# Mutating a minibinder against a plant Complex 1 LYR protein

The binder covered a helical surface of a Complex 1 LYR protein domain-containing protein from Viridiplantae, where arginines and a lysine surround a small patch of leucine and phenylalanine. Every structure and outcome here reflects a computational prediction, not a laboratory measurement.

Target sequence: MSAAVEARALLRAFLRQGRRFPNYNIREYIRRRAKEGFHEAASVTDPAAVAALLQSGRQELEVVKRQSLVYQLYGRKVKNVLELDLAVQHGASA

Starting binder, 87 residues: SEEEEDEKLLAELMEAIEPLIDLFVIENEGKSAESILESIFESPGFIKEVAEDILEDPELAENFDRVMKLFKSPEGREATYEKIRRN

Predicted structure:
Amino acid sequence: MSAAVEARALLRAFLRQGRRFPNYNIREYIRRRAKEGFHEAASVTDPAAVAALLQSGRQELEVVKRQSLVYQLYGRKVKNVLELDLAVQHGASA
Amino acid sequence: SEEEEDEKLLAELMEAIEPLIDLFVIENEGKSAESILESIFESPGFIKEVAEDILEDPELAENFDRVMKLFKSPEGREATYEKIRRN
């Protein structure tokens, strides 16, 4: 995968992950940061520097994905507590 | 009604493809909103990406042909233009 193709794919992934947050300010922050990172990568010609930017972007994307999953899990647990008051399963906390 | 269902589906479509529209706007920074809009609907590659995003959303995918028709409709073009202008 070329660096330009990967940079585009990373930008798209950040924008899609930002949409998973309900808070407007968080979504706009992620959008702005992704745009800034994309333009930075586009302005760099040294292959090693581009590779480092892409690696940093992949790591940051994984952080965003984990934060999104925590939100979904928390919301799920809130819903499950209401639904599971009648039949709770706690495998880890015994 | 059918009109209310279309409005709901179009709103859901615009939410689902907003990242793709944002990506295209970023890639075409400096061009007018009108030029970007024209490029979107003249780009077979972009249309294919919209179709791919529709298929990833179960509700939109159930209504694929209807949603694609809505995207290409005057209403879909107007909604896309508003997303472009927001940037």

Binder helix 1 laid P19, L23 and I26 across target L11, L15 and F38, while helix 3 offered E49, D53 and E56 to target R8, R12 and R16. Each round mutated the parent, the best design so far. Residues belong to the binder unless marked as the target's.

## Round 1: L55E

L55, on helix 3, had no stable contact with the target. All told, the L55E variant was predicted to bind more strongly, and it became the parent. E55 made no stable contact either, and D53 lost its salt bridge to target R16. The contacts did not explain the gain, though extra negative charge may have suited this basic surface.

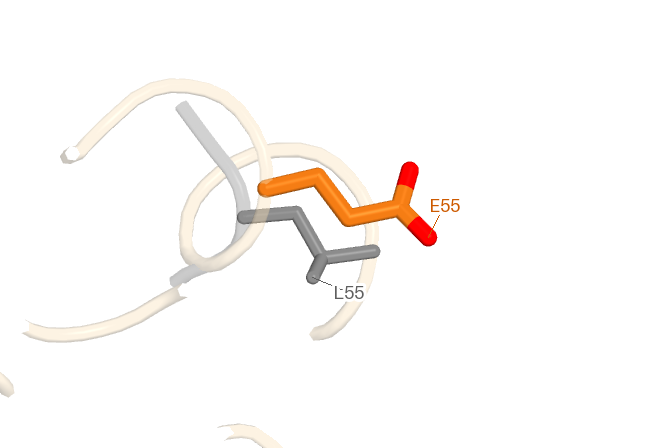
L55E, old side chain gray and new orange, with no target residue (blue in other close-ups) near enough to draw. Each close-up shows one of several predicted models, with close polar atoms joined by dashes; the text follows the consensus of the predictions, so the two can differ.

## Round 2: E56Y

E56, on helix 3, formed a salt bridge with target R16. Under E56Y, predicted binding was far worse. Tyrosine rested against that arginine but could not balance its charge, a likely cost. D53 regained target R16 and D22 packed against target R31, but E15 and E18 lost their bridges to target R19.

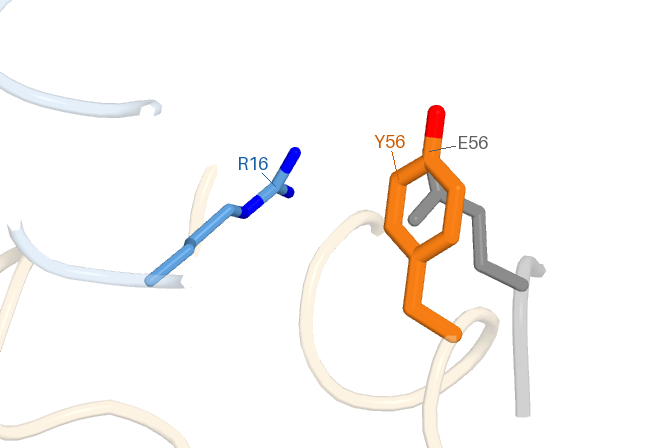
E56Y beside target R16.

## Round 3: E15D, L20V, D53H

On helix 1, E15 held target R19 by a salt bridge and backbone hydrogen bond, and L20 grazed target R12, which D53 bridged from helix 3. These mutations made modelled binding far weaker. The variant could not be placed reliably. Losing the D53 charge was a plausible cause, though not isolated.

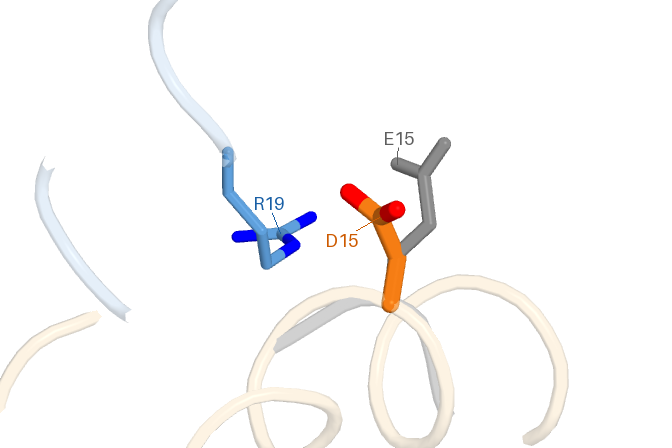
E15D near target R19, overlaid on the parent's pose.

## Round 4: A16L, I26L, I40L

I26 lay against target L11, K35 and F38, whereas A16 (helix 1) and I40 (helix 2) had no lasting contacts. The thing to know about this trio is that it left the predicted interaction about the same, so the parent stayed. L26 kept target K35 and F38 but lost target L11. Possibly in compensation, L23 reached target L15 and N87 hydrogen-bonded to target K35.

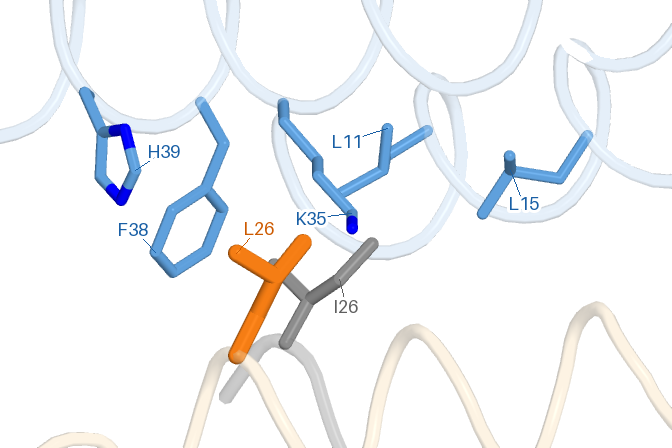
I26L among target L11, L15, K35, F38 and H39.

## Round 5: A16L, G45E, D53Y

Neither A16 nor G45 (helix 3) touched the target consistently, while D53 paired with target R12. All told, the variant was predicted to bind far more weakly. No dependable pose emerged. Since A16L had been tolerated in round 4, suspicion fell on G45E or the lost acid at 53.

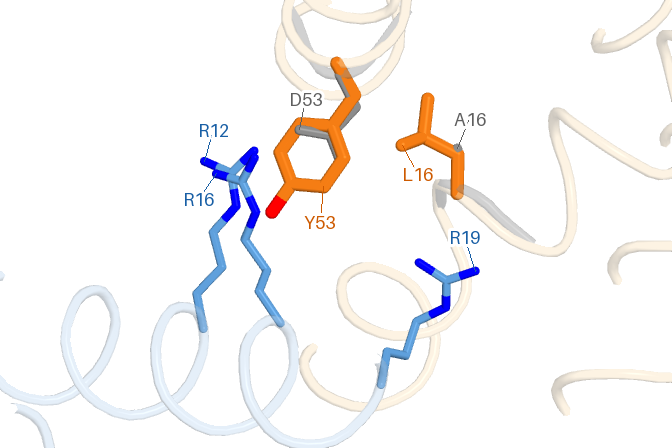
D53Y and A16L on the parent's pose, with target R12, R16 and R19.

## Round 6: L20D, D22I

On helix 1, L20 only brushed target R12, and D22 formed a salt bridge with target R31. Under this pair, computed binding was better, and both mutations were carried forward.

D20 now bridged to target R12, and I22 packed against target L15 and R31. D53 recovered target R16, although E15 and E18 lost their bridges to target R19 and I26 left target L11. The exchange probably matched the surface better, putting charge beside an arginine and hydrocarbon beside a leucine, but neither mutation was tested alone.

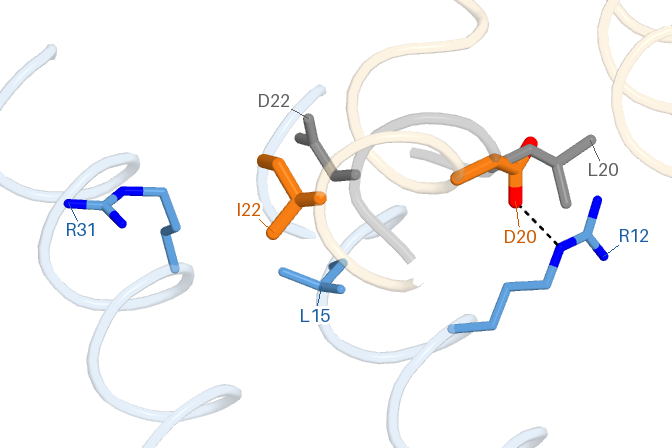
D22I and L20D with target R12, L15 and R31.

## Round 7: D53R, N87S

D53 bridged target R12 and R16, and the terminal N87 lightly touched target R31 and K35. The mutations made predicted binding far weaker. The binder's placement became uncertain, plausibly because R53 faced like charges, though N87S may have contributed.

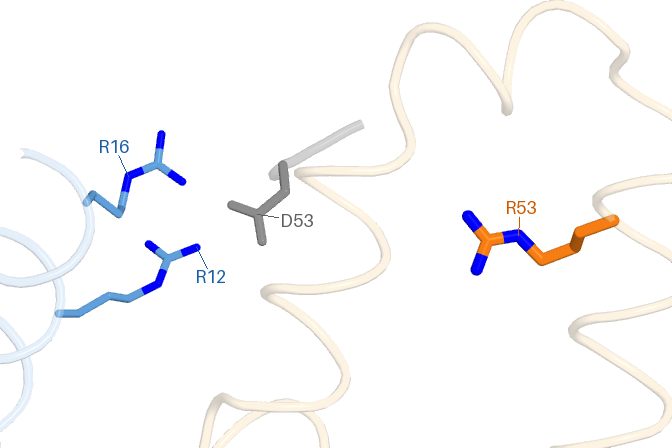
D53R on the parent's pose, beside target R12 and R16.

## Round 8: A16Q

A16 just grazed target R19. The thing to know about A16Q is that it greatly weakened the modelled interaction. No reliable contacts remained to explain why. Leucine had been tolerated in an earlier parent, so polarity may have mattered more than size.

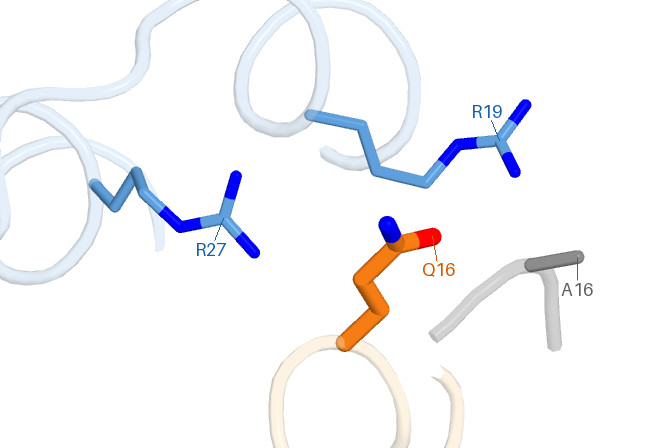
A16Q on the parent's pose, near target R19 and R27.

## Round 9: E27D

E27, on helix 1, lay against target R8 and F38 and formed a salt bridge with that arginine. All told, the E27D variant was expected to bind far more weakly. It had no trustworthy pose. Aspartate keeps the charge but is a methylene shorter, suggesting that reach mattered here.

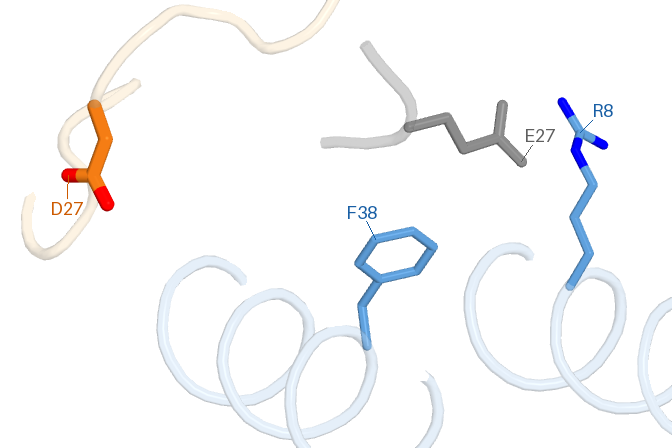
E27D on the parent's pose, with target R8 and F38.

## Round 10: I26T, E27I, E49R

I26 touched target A34, K35 and F38, E27 engaged target R8 and F38, and E49 bridged target R8 and R12. Under these mutations, predicted binding was far worse. The complex was poorly defined. Removing acidic partners of target R8, adding positive charge and making position 26 polar could each have hurt.

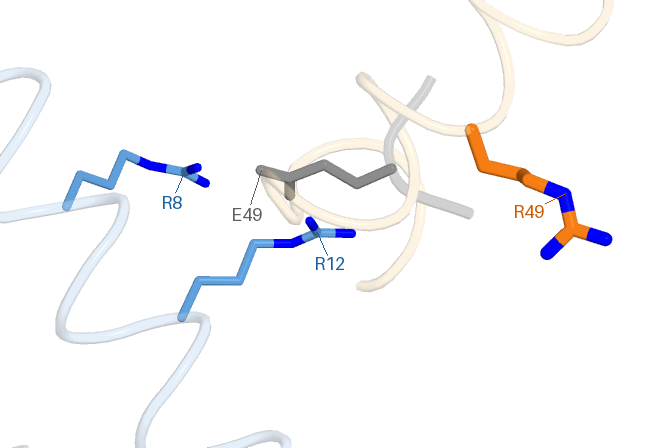
E49R on the parent's pose, beside target R8 and R12.

## Round 11: A16D, E27N

A16 sat at the edge of target R19, and E27 paired with target R8. Together, A16D and E27N made computed binding far weaker. No clear arrangement emerged. Echoing rounds 8 and 9, a polar residue at 16 or a shorter one at 27, now also uncharged, may have been responsible.

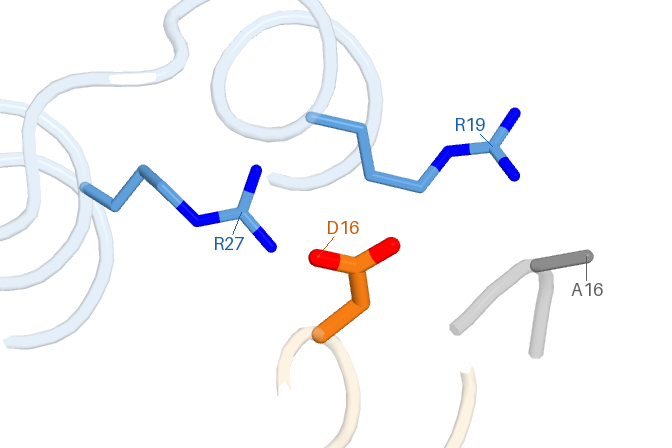
A16D on the parent's pose, near target R19 and R27.

## Round 12: E15Q, L23V

In this parent E15 bridged target R27, and L23 nestled among target R8, L11, R12 and L15. The main finding was that the pair sharply weakened the predicted interaction. The binder could not be positioned with confidence. Valine may have underfilled the leucine's space, and glutamine cannot form a salt bridge.

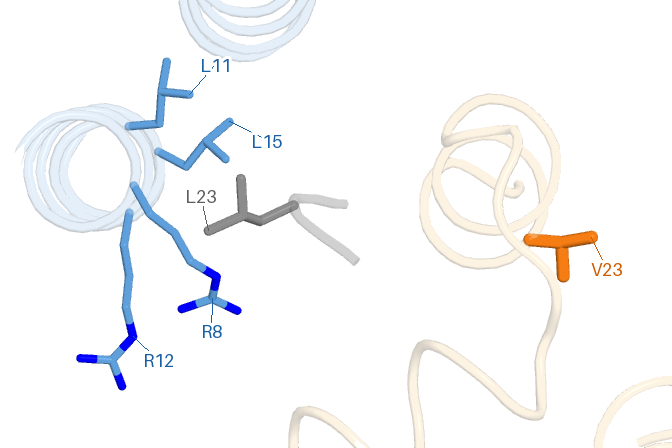
L23V on the parent's pose, among target R8, L11, R12 and L15.

## Round 13: D20Y, E29L

D20 paired with target R12, and loop residue E29 hydrogen-bonded to target H39. All told, the variant was modelled as binding far more weakly. Its pose was unreliable, perhaps because both mutations removed carboxylates that had polar partners.

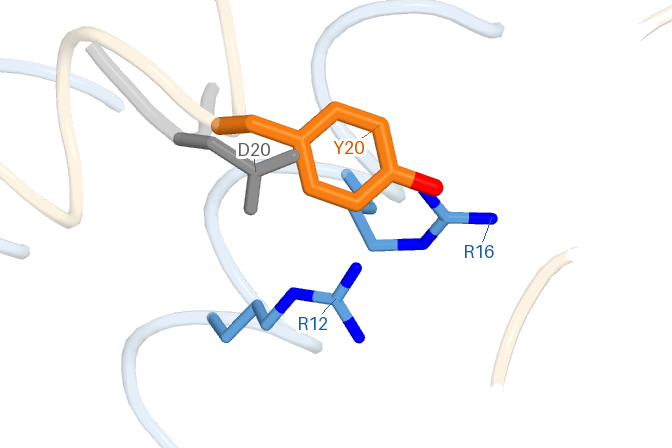
D20Y on the parent's pose, beside target R12 and R16.

## Round 14: E15D, I26M, K72F

E15 bridged target R27, I26 covered target A34, K35 and F38, and K72 (helix 4) had no persistent contact. Under this trio, expected binding was far worse. Without a credible pose, the effects of a shorter acid, a flexible methionine and a new aromatic ring remained unexplained.

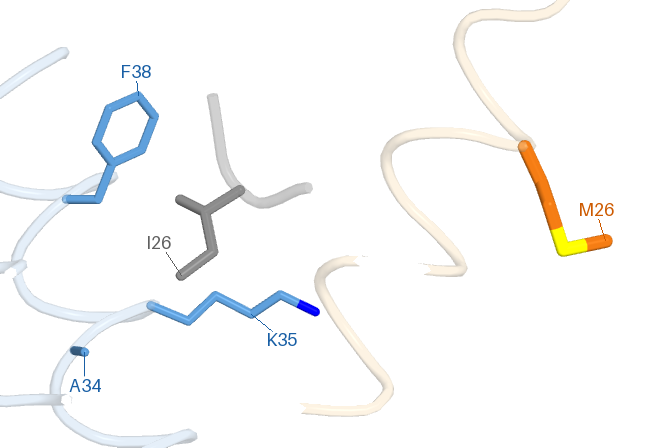
I26M on the parent's pose, with target A34, K35 and F38.

## Round 15: P19G, I26L, E62A

P19 rested on target L15, R16 and R19, and I26 on target A34, K35 and F38. E62 (helix 4) had no stable contact. The thing to know about this set is that it greatly strengthened the predicted interaction, and it became the parent.

G19 only skimmed target L15, L26 kept target K35 and F38, and D57 gained a salt bridge to target R19. Removing a rigid proline may have let helix 1 settle differently, but no mutation was isolated, and I26L had also appeared in neutral round 4.

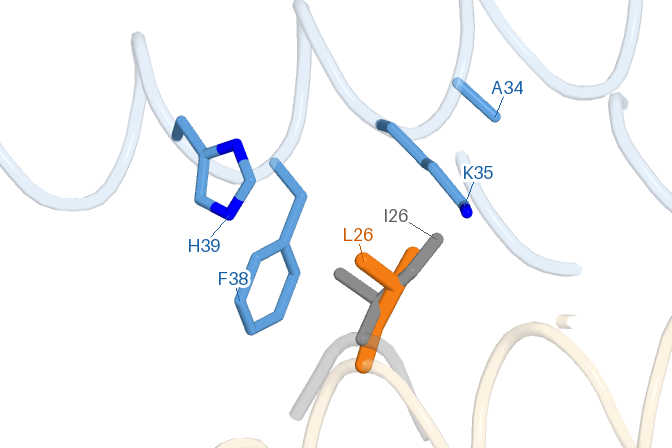
I26L with target A34, K35, F38 and H39.

## Round 16: D20L, I22D, L26M

D20 bridged target R12 and R16, I22 lay against target L15 and R31, and L26 against target K35 and F38. All told, the variant was predicted to bind far more weakly. Its placement was uncertain. Undoing round 6 was a likely cause, although methionine could have contributed.

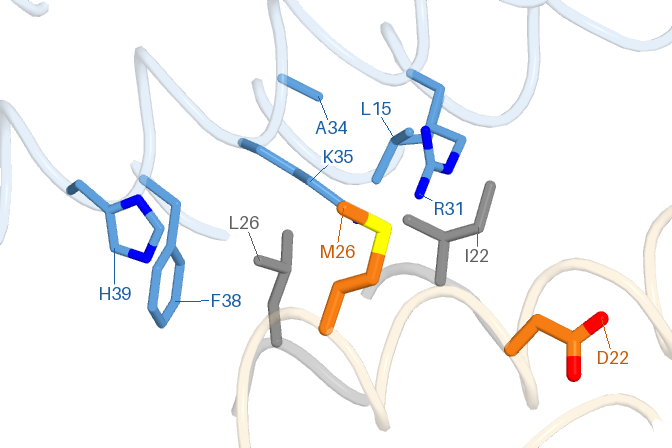
L26M and I22D on the parent's pose, near target L15, R31, K35 and F38.

## Round 17: D20L, I22D, L26I

The same residues, with the same contacts, reverted to their starting identities. Under these reversions, modelled binding was far worse. Again no firm pose emerged, pointing to the shared mutations at 20 and 22. The variant differed from the round 1 design only by P19G and E62A, so any benefit from those apparently depended on context.

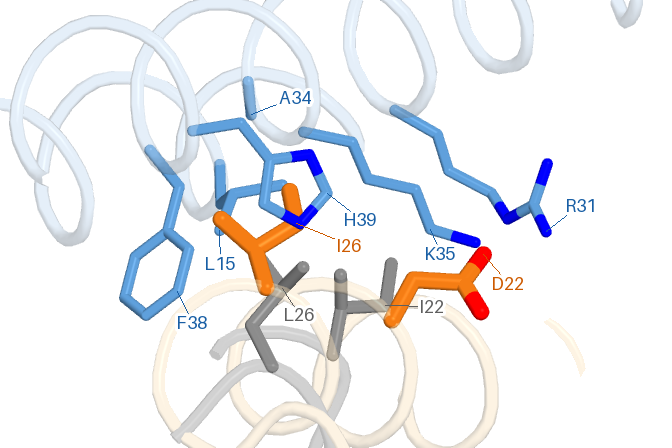
L26I and I22D on the parent's pose, near target L15, R31, K35 and F38.

## Round 18: D20G, E49F, N87D

D20 paired with target R12 and R16, E49 with target R8 and R12, and N87 made a backbone hydrogen bond to target K35. The mutations made predicted binding far weaker. The complex was not reliably placed, possibly because acids had been stripped from around target R12.

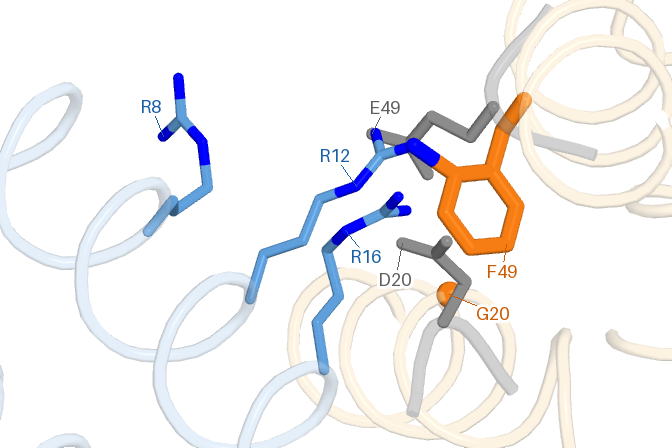
E49F and D20G with target R8, R12 and R16.

## Round 19: L23H, E56D

L23 packed against target R8, R12 and L15, and E56 bridged target R16. The point to note is that this pair greatly weakened the computed interaction. No convincing pose remained. Polar histidine may have suited the packing site poorly, or aspartate may have fallen short of the arginine.

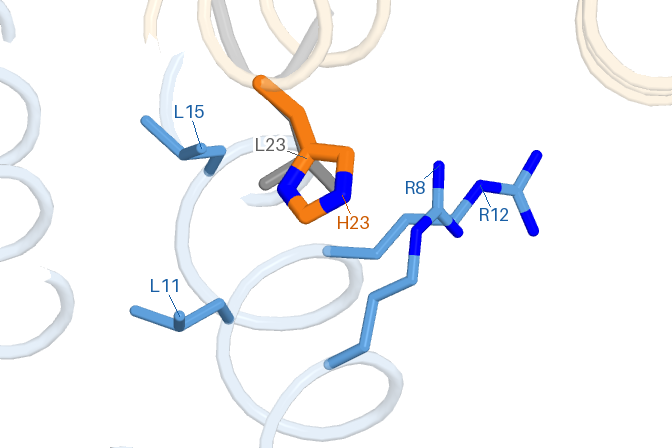
L23H on the parent's pose, among target R8, L11, R12 and L15.

## What this target wants

The best design came from round 15, carried P19G, L20D, D22I, I26L, L55E and E62A, and was predicted to bind far better than the start.

Final sequence: SEEEEDEKLLAELMEAIEGDIILFVLENEGKSAESILESIFESPGFIKEVAEDIEEDPELAANFDRVMKLFKSPEGREATYEKIRRN

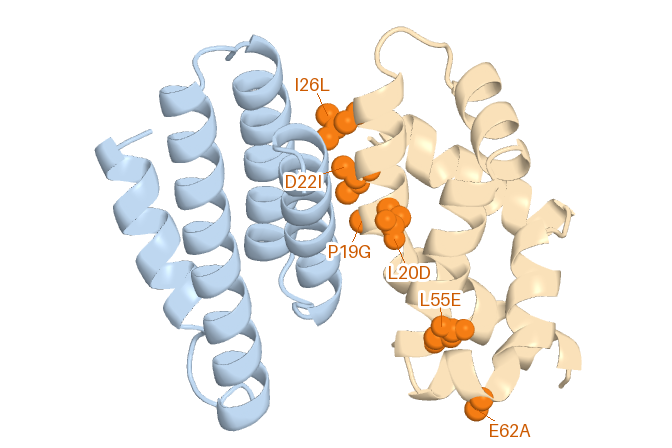
The final complex, target pale blue and binder pale orange, with side chains that differ from the start as orange spheres.

The predictions favored a nonpolar strip surrounded by acids. Aliphatic I22, L23 and L26 covered target L15, F38 and neighboring basic side chains. D20, E27, E49, E52, D53 and E56 met the cluster of target R8, R12 and R16. At the edges, E15 and E18 paired with target R27, D57 with target R19, and E29 with target H39.

Single mutations gave the clearest preferences: glutamate over aspartate at 27, over tyrosine at 56 and over leucine at 55, and alanine over glutamine at 16. Glycine at 19 was favored only in combination. Grouped mutations, with less certain attribution, argued against removing or reversing the charges at 20, 49 and 53, and against a smaller or polar side chain at 23.